Designing an antibody against a streptococcal thioesterase domain

The surface this antibody covers is a patch of beta strands and neighbouring loops on a thioesterase domain-containing protein from Streptococcus. The strands offer charged and polar side chains, while the loops mix polar residues with leucines and exposed backbone. The binder is an Fv, made of the variable domains of a heavy chain (HC) and a light chain (LC). All structures and binding outcomes here are computed predictions, and none is a measurement.

Target sequence: MTTEVTESALNYYGNAHGGYLFTLCDQMAGIMARSTGVDAVTLQANVNYLKAGHLGDRLTIEGTFLHKGRKAQLIEVTARNQDGLLLTKVSVTMFVTS

Starting design: VH: EVQLVESGGGLVKPGGSLKLSCTASGFTFSKYEMSWVRQTPEKRLEWVAFITASGSRAYYPDTVKGRFTISRDNAENTLYLQMSSLKSEDTAIYYCAREQYNLFEYWGLGTTLTVSS VL: DIQMTQSPSSLSASLGGRVTITCKASQDIEGDLAWYQHKPGKGPRLLIHYADKLQPGIPSRFSGSGSGRDYSFSISNLEPEDVATYYCLQRYSGRSFGAGTKLELK

The predicted pose of the binder on its target:
Amino acid sequence: MTTEVTESALNYYGNAHGGYLFTLCDQMAGIMARSTGVDAVTLQANVNYLKAGHLGDRLTIEGTFLHKGRKAQLIEVTARNQDGLLLTKVSVTMFVTS
Amino acid sequence: EVQLVESGGGLVKPGGSLKLSCTASGFTFSKYEMSWVRQTPEKRLEWVAFITASGSRAYYPDTVKGRFTISRDNAENTLYLQMSSLKSEDTAIYYCAREQYNLFEYWGLGTTLTVSS
Amino acid sequence: DIQMTQSPSSLSASLGGRVTITCKASQDIEGDLAWYQHKPGKGPRLLIHYADKLQPGIPSRFSGSGSGRDYSFSISNLEPEDVATYYCLQRYSGRSFGAGTKLELK
């Protein structure tokens, strides 16, 4: 998934909001879970904000399964800018509801 | 212990091609992002390529974009740099580096590329 | 493109002495600066990241400081093993190194 940081995503200091970056990563985890043919909700997430995102950054959001269980899926999601620099890393536990 | 060993350097004429290799040991190669960084004859360091742990994405500075291709074989614990349309300014010692959290954490010993007519 | 102006280009100091190397960024890099040591025949060694955070196993006589555009790196109680070239690296936007500082002992 790719997207561009626009003005609406900026905090007071002109950086992408942490919540914006988290939302993109959580959306990716949801997409990943549904791709396995299930409905799921986010049970837990751990977020590391490693580097600020800036206006005009082209973000690449990428997810990897760490575990695909019957009731729980663990997904690691990264957000990188156009230089490949890691901005945010999220570990997401998805709870299977279907 | 972490070890990174580059090979494949040599003498190439301008416009030529060469492929560098870096063999990794002492860690789970497929879990780490990797880069190539070069040192010019003037002793300047320049980043030239980055690849994600899975090999899904690669990134380059404008100076080499379109001429260099980074790739990896996680089954063989090997990183590659395919270089083409080589110029004299590409003459350098090329290092492979293991990245963690955007840092060049461990570096190899380097392999020398000379581009000369 | 962020340019790093590193100074001095070379310096010579006595054993047990102290040296300071500076890097100035062309824009605010928010502390996103690392320091590397490079000896001939070896790969560079990461010493400090995020301007002032010492890597595990690096002696405390190495230190870093700075913010905004202006960063400093110091070595105290110089030892023979400190003979090397030192580089700063910014990774705020892209990845760019300073030109390096060659340290020699008198």

Residues are numbered sequentially along each chain, not by an antibody scheme. At the start, HC E33 forms a salt bridge with target R80, and HC F50 lies against target R80 and G84. HC Y59 covers the target loop from Q82 to G84, while HC N102 and LC R95 hydrogen-bond to nearby backbone. The light chain also reaches target L50, K51 and H54. Each step mutates the baseline, meaning the best design so far, and is compared with it.

We begin by evaluating HC S56L, and this binder is predicted to bind about as strongly as the baseline. The serine, in CDR-H2, hydrogen-bonds to target E62. Leucine has no hydroxyl and only grazes that glutamate, but HC S54 now bonds to it instead, which may make up for the loss. The starting design remains the baseline.

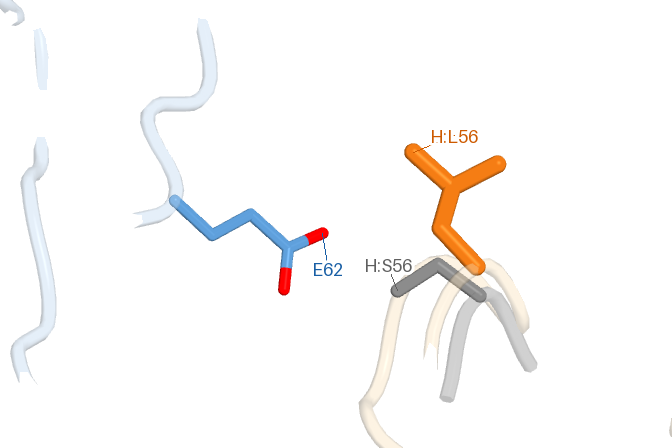
HC S56L beside target E62, with the old side chain in gray, the new one in orange and the target in blue. The close-ups each come from a single predicted structure, whose polar contacts are dashed; some don't hold up in repeat predictions, and the text doesn't count them.

With HC S54T, HC N102R and LC S93D together, predicted affinity falls steeply. In the baseline, HC N102 in CDR-H3 rests against target L85 and L86 and hydrogen-bonds to the L86 backbone. LC S93 in CDR-L3 brushes target K51 and D83, and HC S54 has no lasting contact. The variant cannot be placed reliably on the target, so its contacts are unknown. A long arginine may fit poorly against the leucines, and an aspartate may repel target D83, but neither idea is tested separately. The set is dropped.

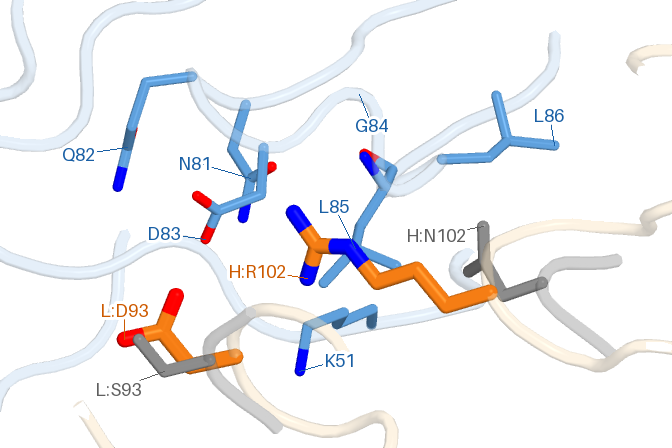
HC N102R and LC S93D, laid onto the earlier design's pose, with target K51 and N81 through L86.

Here LC R91V raises predicted binding. This CDR-L3 residue hydrogen-bonds to target K51 through its own backbone both before and after the mutation, so the contacts do not explain the gain. One possibility is that removing a flexible, positive side chain helps near a target lysine. The valine enters the baseline.

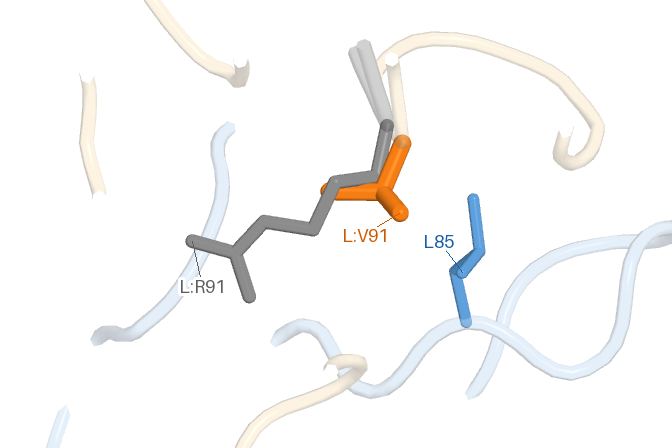
LC R91V, shown with target L85.

Evaluated alone, HC S54T gives a binder expected to hold the target about as well as the baseline does. Serine at this CDR-H2 position makes no persistent contact, and threonine, which keeps the hydroxyl and adds a methyl group, only just reaches target T64. So light a touch seems to count for little, and the serine stays.

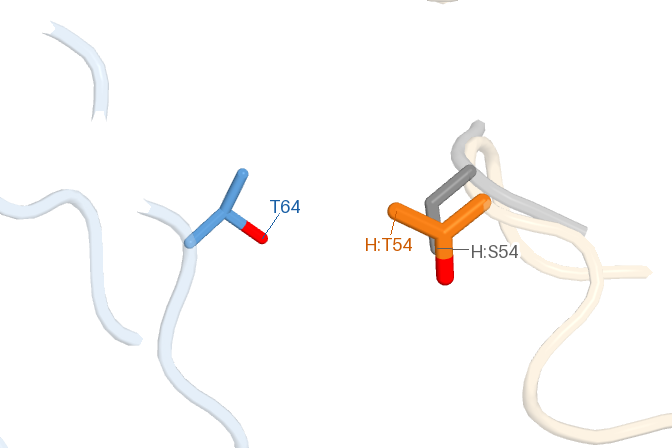
HC S54T next to target T64.

When HC A53K, HC Y101D and LC D32H are combined, affinity is predicted to increase. HC A53 in CDR-H2 has no regular partner, whereas lysine reaches target E76 and forms a salt bridge. In CDR-H3, aspartate keeps the tyrosine's contact with target L50 and adds a salt bridge to target K89. In CDR-L1, histidine lies against target K51 in place of the old aspartate's salt bridge, and LC V91 loses its backbone bond to that lysine. The new charge pairs plausibly outweigh these losses, though no single mutation can take the credit. All three are carried forward.

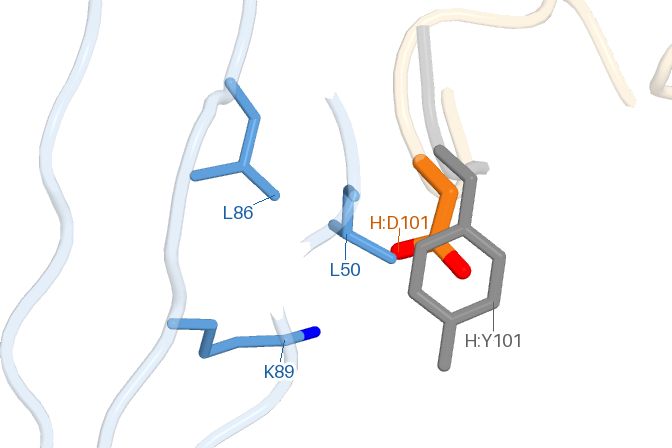
HC Y101D among target L50, L86 and K89.

Here HC E33D, HC S54T and HC R57N together strengthen modelled binding. At HC 33 in CDR-H1, the shorter aspartate keeps the salt bridge to target R80 but no longer packs against it. HC T54 hydrogen-bonds to target E62, where the serine had no stable contact. HC R57 in CDR-H2 lies against target T60, while its replacement only skims T60 and E62. Recall that HC S54T alone makes no clear difference on an earlier baseline. Its new bond may depend on its changed neighbours, or the gain may come from the other mutations. The whole set joins the baseline.

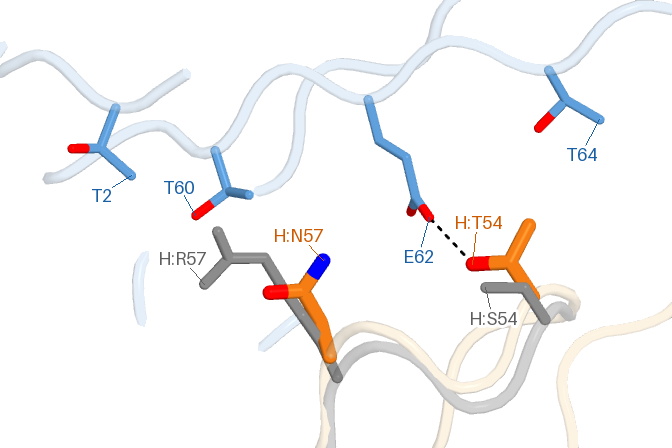
HC R57N and HC S54T with target T2, T60, E62 and T64.

Next we evaluate HC E99V, which is predicted to bind more strongly than the baseline. Neither glutamate nor valine at this CDR-H3 position keeps in contact with the target, so the effect appears indirect. Elsewhere, HC K53 now settles against target T64. Replacing a charge with a compact nonpolar group may help the binding loops sit better, but the contacts cannot establish that. The mutation is kept.

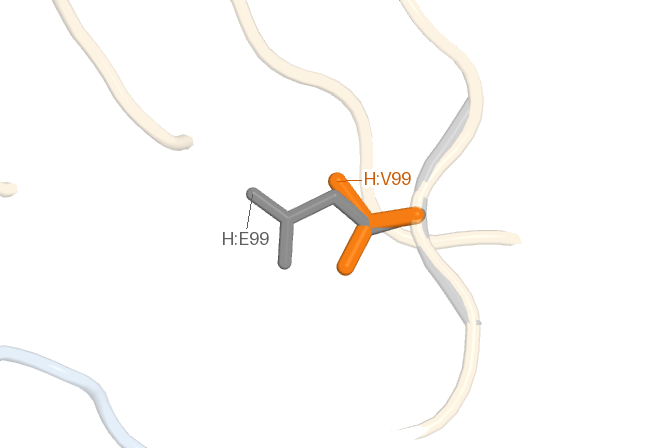
HC E99V, with no target residue near enough to be drawn.

With HC K53R, LC Y92F and LC S93N, affinity is expected to decrease. Arginine preserves the salt bridge to target E76, but it gives up the lysine's packing on T64 and brings positive charge close to target R80. LC F92, like the tyrosine, lies against target H54 and bonds through its backbone to K51, while LC N93 touches target D83 and L85 as lightly as the serine does. Hydrogen bonds that the baseline makes from HC S56 to target E62 and from LC E30 to target H54 also vanish. Charge repulsion is a reasonable suspect, although the mutations are not separated. None is retained.

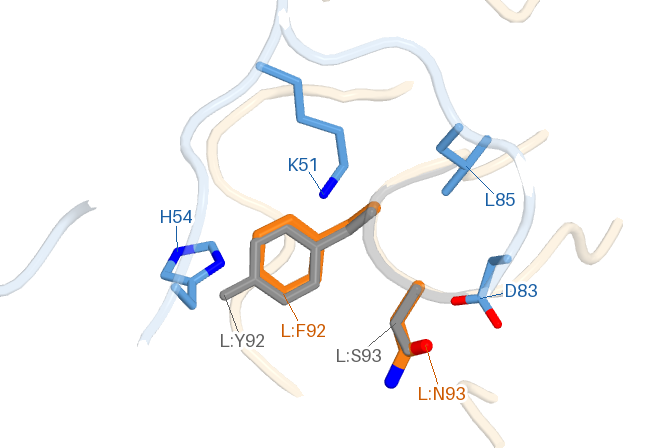
LC Y92F and LC S93N with target K51, H54, D83 and L85.

Here HC T52H lowers predicted binding. The baseline threonine, in CDR-H2, sits against target R80. Histidine contacts both E62 and R80 on the target and hydrogen-bonds to the arginine, while target E62 loses its bond from HC T54 and gains one from HC N57. Notice that added contacts need not mean a better design. The larger ring may disturb a polar network that is already well arranged. Threonine stays.

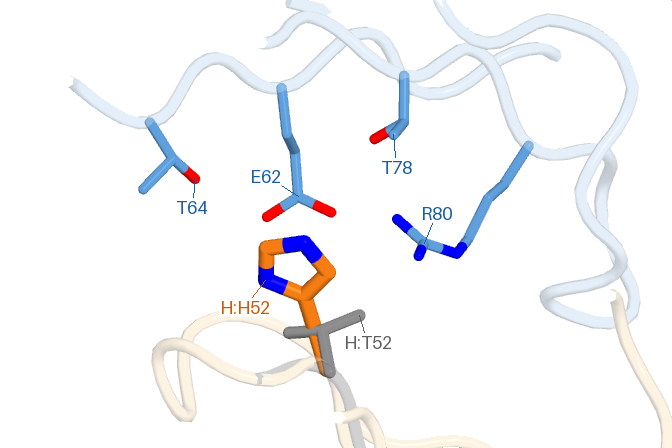
HC T52H facing target E62, T64, T78 and R80.

On evaluation, LC R95I is predicted to bind far more weakly than the baseline. This CDR-L3 arginine hydrogen-bonds to the backbone of target D83 and G84 and lies along L85. Arginine suits such a loop, since its tip donates hydrogen bonds to carbonyls and its stem can rest on a leucine. The variant has no dependable modelled position, but an isoleucine side chain cannot make those bonds, so an anchor has probably been removed. The baseline keeps its arginine.

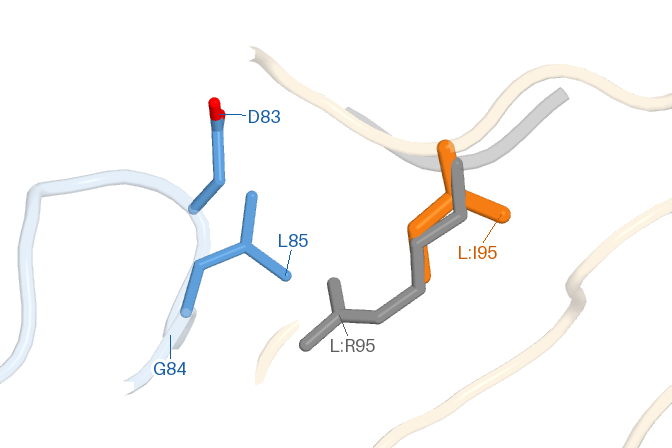
LC R95I, superimposed on the earlier design's pose, with target D83, G84 and L85.

In the case of LC Y92I, computed affinity goes down. The backbone hydrogen bond to target K51 survives, as it does not use the side chain. The packing against target H54 is lost, however, as is that of HC K53 against target T64. A flat aromatic ring probably meets the histidine better than a shorter, branched group can. The tyrosine is retained.

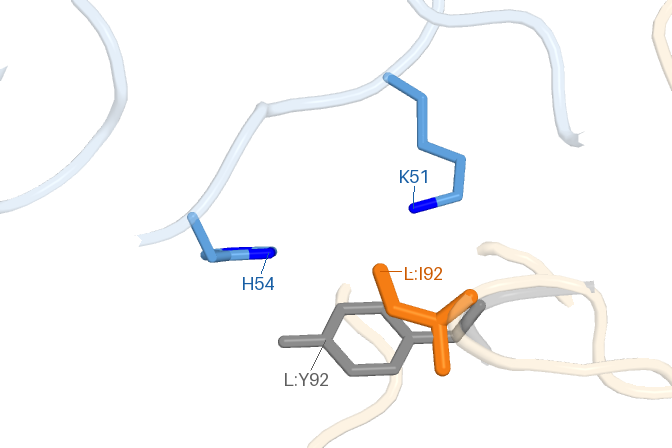
LC Y92I beside target K51 and H54.

Here LC H32F weakens modelled binding. Histidine rests on target K51, and phenylalanine extends that contact to target L50. Across the interface, HC N57 gains a hydrogen bond to target E62, but HC S56 loses its own, HC K53 leaves target T64, and the salt bridge from HC D101 to target K89 breaks. The bigger ring may shift the whole Fv, gaining local packing at the heavy chain's expense. The baseline is unchanged.

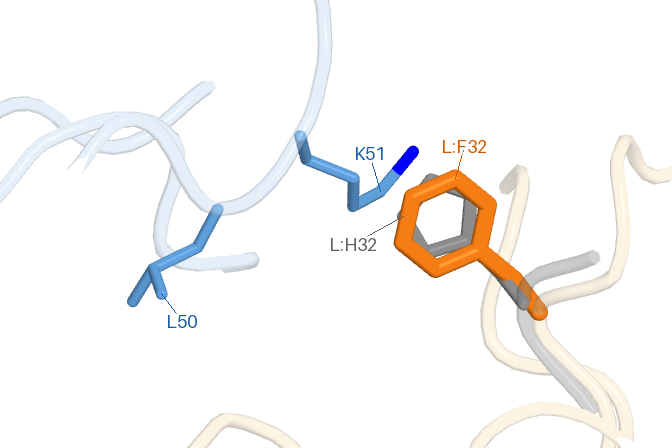
LC H32F with target L50 and K51.

We evaluate HC K53L, LC E30K and LC H32N together, and predicted binding is much weaker than the baseline's. Leucine still meets target T64 but cannot replace the lysine's salt bridge to E76. In CDR-L1, LC K30 loses the glutamate's hydrogen bond to target H54 and finds no lasting partner, and LC N32 hardly reaches target K51, on which the histidine rests. The links from HC S56 to target E62 and from HC D101 to target K89 go as well. Losses on both chains likely add up, and the set is discarded.

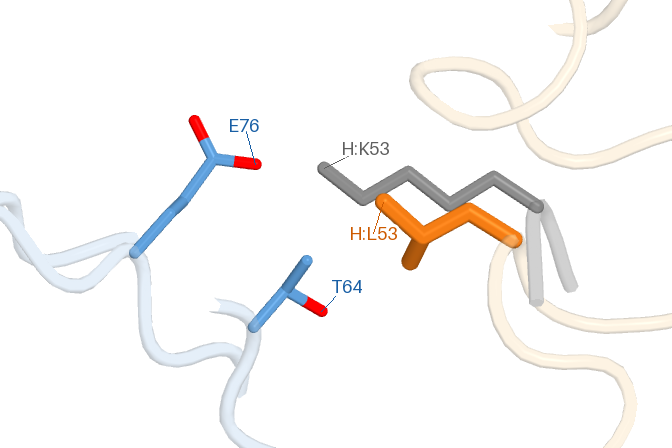
HC K53L near target T64 and E76.

With HC D33E, HC T52R and HC N57V, affinity is expected to drop sharply. Glutamate at HC 33 keeps the salt bridge to target R80 and regains packing there. HC R52 pairs with target E62, but it puts positive charge beside target R80, where threonine simply packs. HC V57 gives up the asparagine's faint contacts with target T60 and E62. Meanwhile HC T54 and HC S56 both release target E62, and HC K53 comes away from target T64. As with histidine, bulk at HC 52 may disrupt the network, though this step does not isolate it. These mutations are left behind.

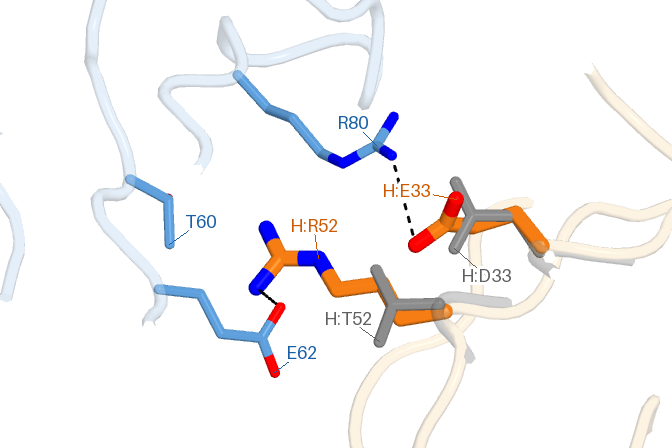
HC T52R and HC D33E with target T60, E62 and R80.

Here HC D33G keeps predicted binding about steady. Glycine loses the aspartate's salt bridge to target R80, HC T52 stops packing on that arginine, and LC E30 loses its bond to target H54. The contacts do not explain why this costs so little, but the result warns us that a salt bridge can be present without being essential. The aspartate remains.

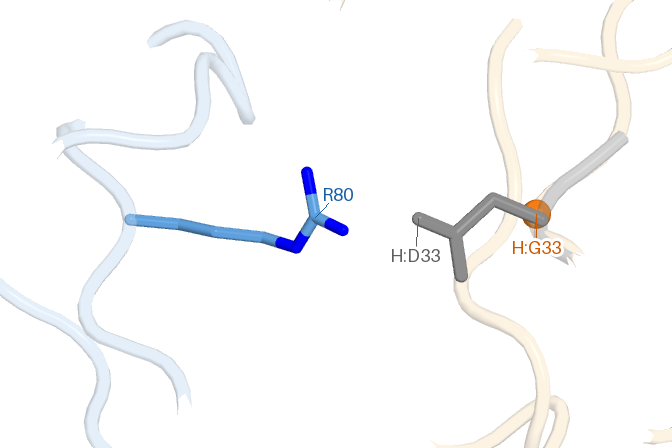
HC D33G beside target R80.

The best design overall is the baseline reached with HC E99V. It carries HC E33D, A53K, S54T, R57N, E99V and Y101D, together with LC D32H and R91V. It is predicted to bind far better than the starting design, and its interface is modelled with confidence.

Final design: VH: EVQLVESGGGLVKPGGSLKLSCTASGFTFSKYDMSWVRQTPEKRLEWVAFITKTGSNAYYPDTVKGRFTISRDNAENTLYLQMSSLKSEDTAIYYCARVQDNLFEYWGLGTTLTVSS VL: DIQMTQSPSSLSASLGGRVTITCKASQDIEGHLAWYQHKPGKGPRLLIHYADKLQPGIPSRFSGSGSGRDYSFSISNLEPEDVATYYCLQVYSGRSFGAGTKLELK

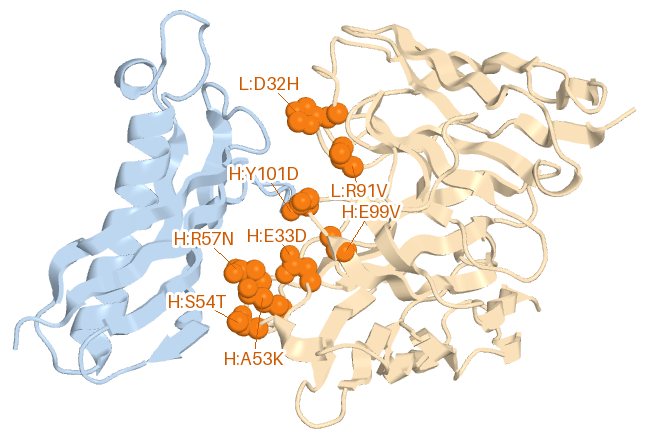
The whole final complex, with the target in pale blue, the binder in pale orange and the side chains that differ from the start as orange spheres.

What does this target want from a binder? Along its loop from Q82 to L86, the predictions favor side chains that both pack and hydrogen-bond to backbone. The clearest case is LC R95, while the evidence for HC N102 comes from a combined step. HC F50 and HC Y59 supply aromatic cover over target R80 and this loop, although neither is varied. At the other loop, the predictions favor an aromatic ring at LC 92 against target H54, and histidine over phenylalanine at LC 32 against target K51. LC E30 adds a hydrogen bond to target H54.

On the strands, the favored designs match charges, with HC K53 opposite target E76 and HC D101 opposite target K89. They offer the small hydroxyl side chains of HC T54 and HC S56 to target E62 and keep a compact threonine at HC 52. The acid at HC 33 appears dispensable, as does the HC 56 hydroxyl when a neighbour takes over. Valine is preferred to the original charged residues at LC 91 and HC 99, even though it adds no direct contact. The predictions argue against bulk at HC 52, positive charge crowded beside target R80, removal of the backbone anchors, and extra local packing that costs contacts elsewhere.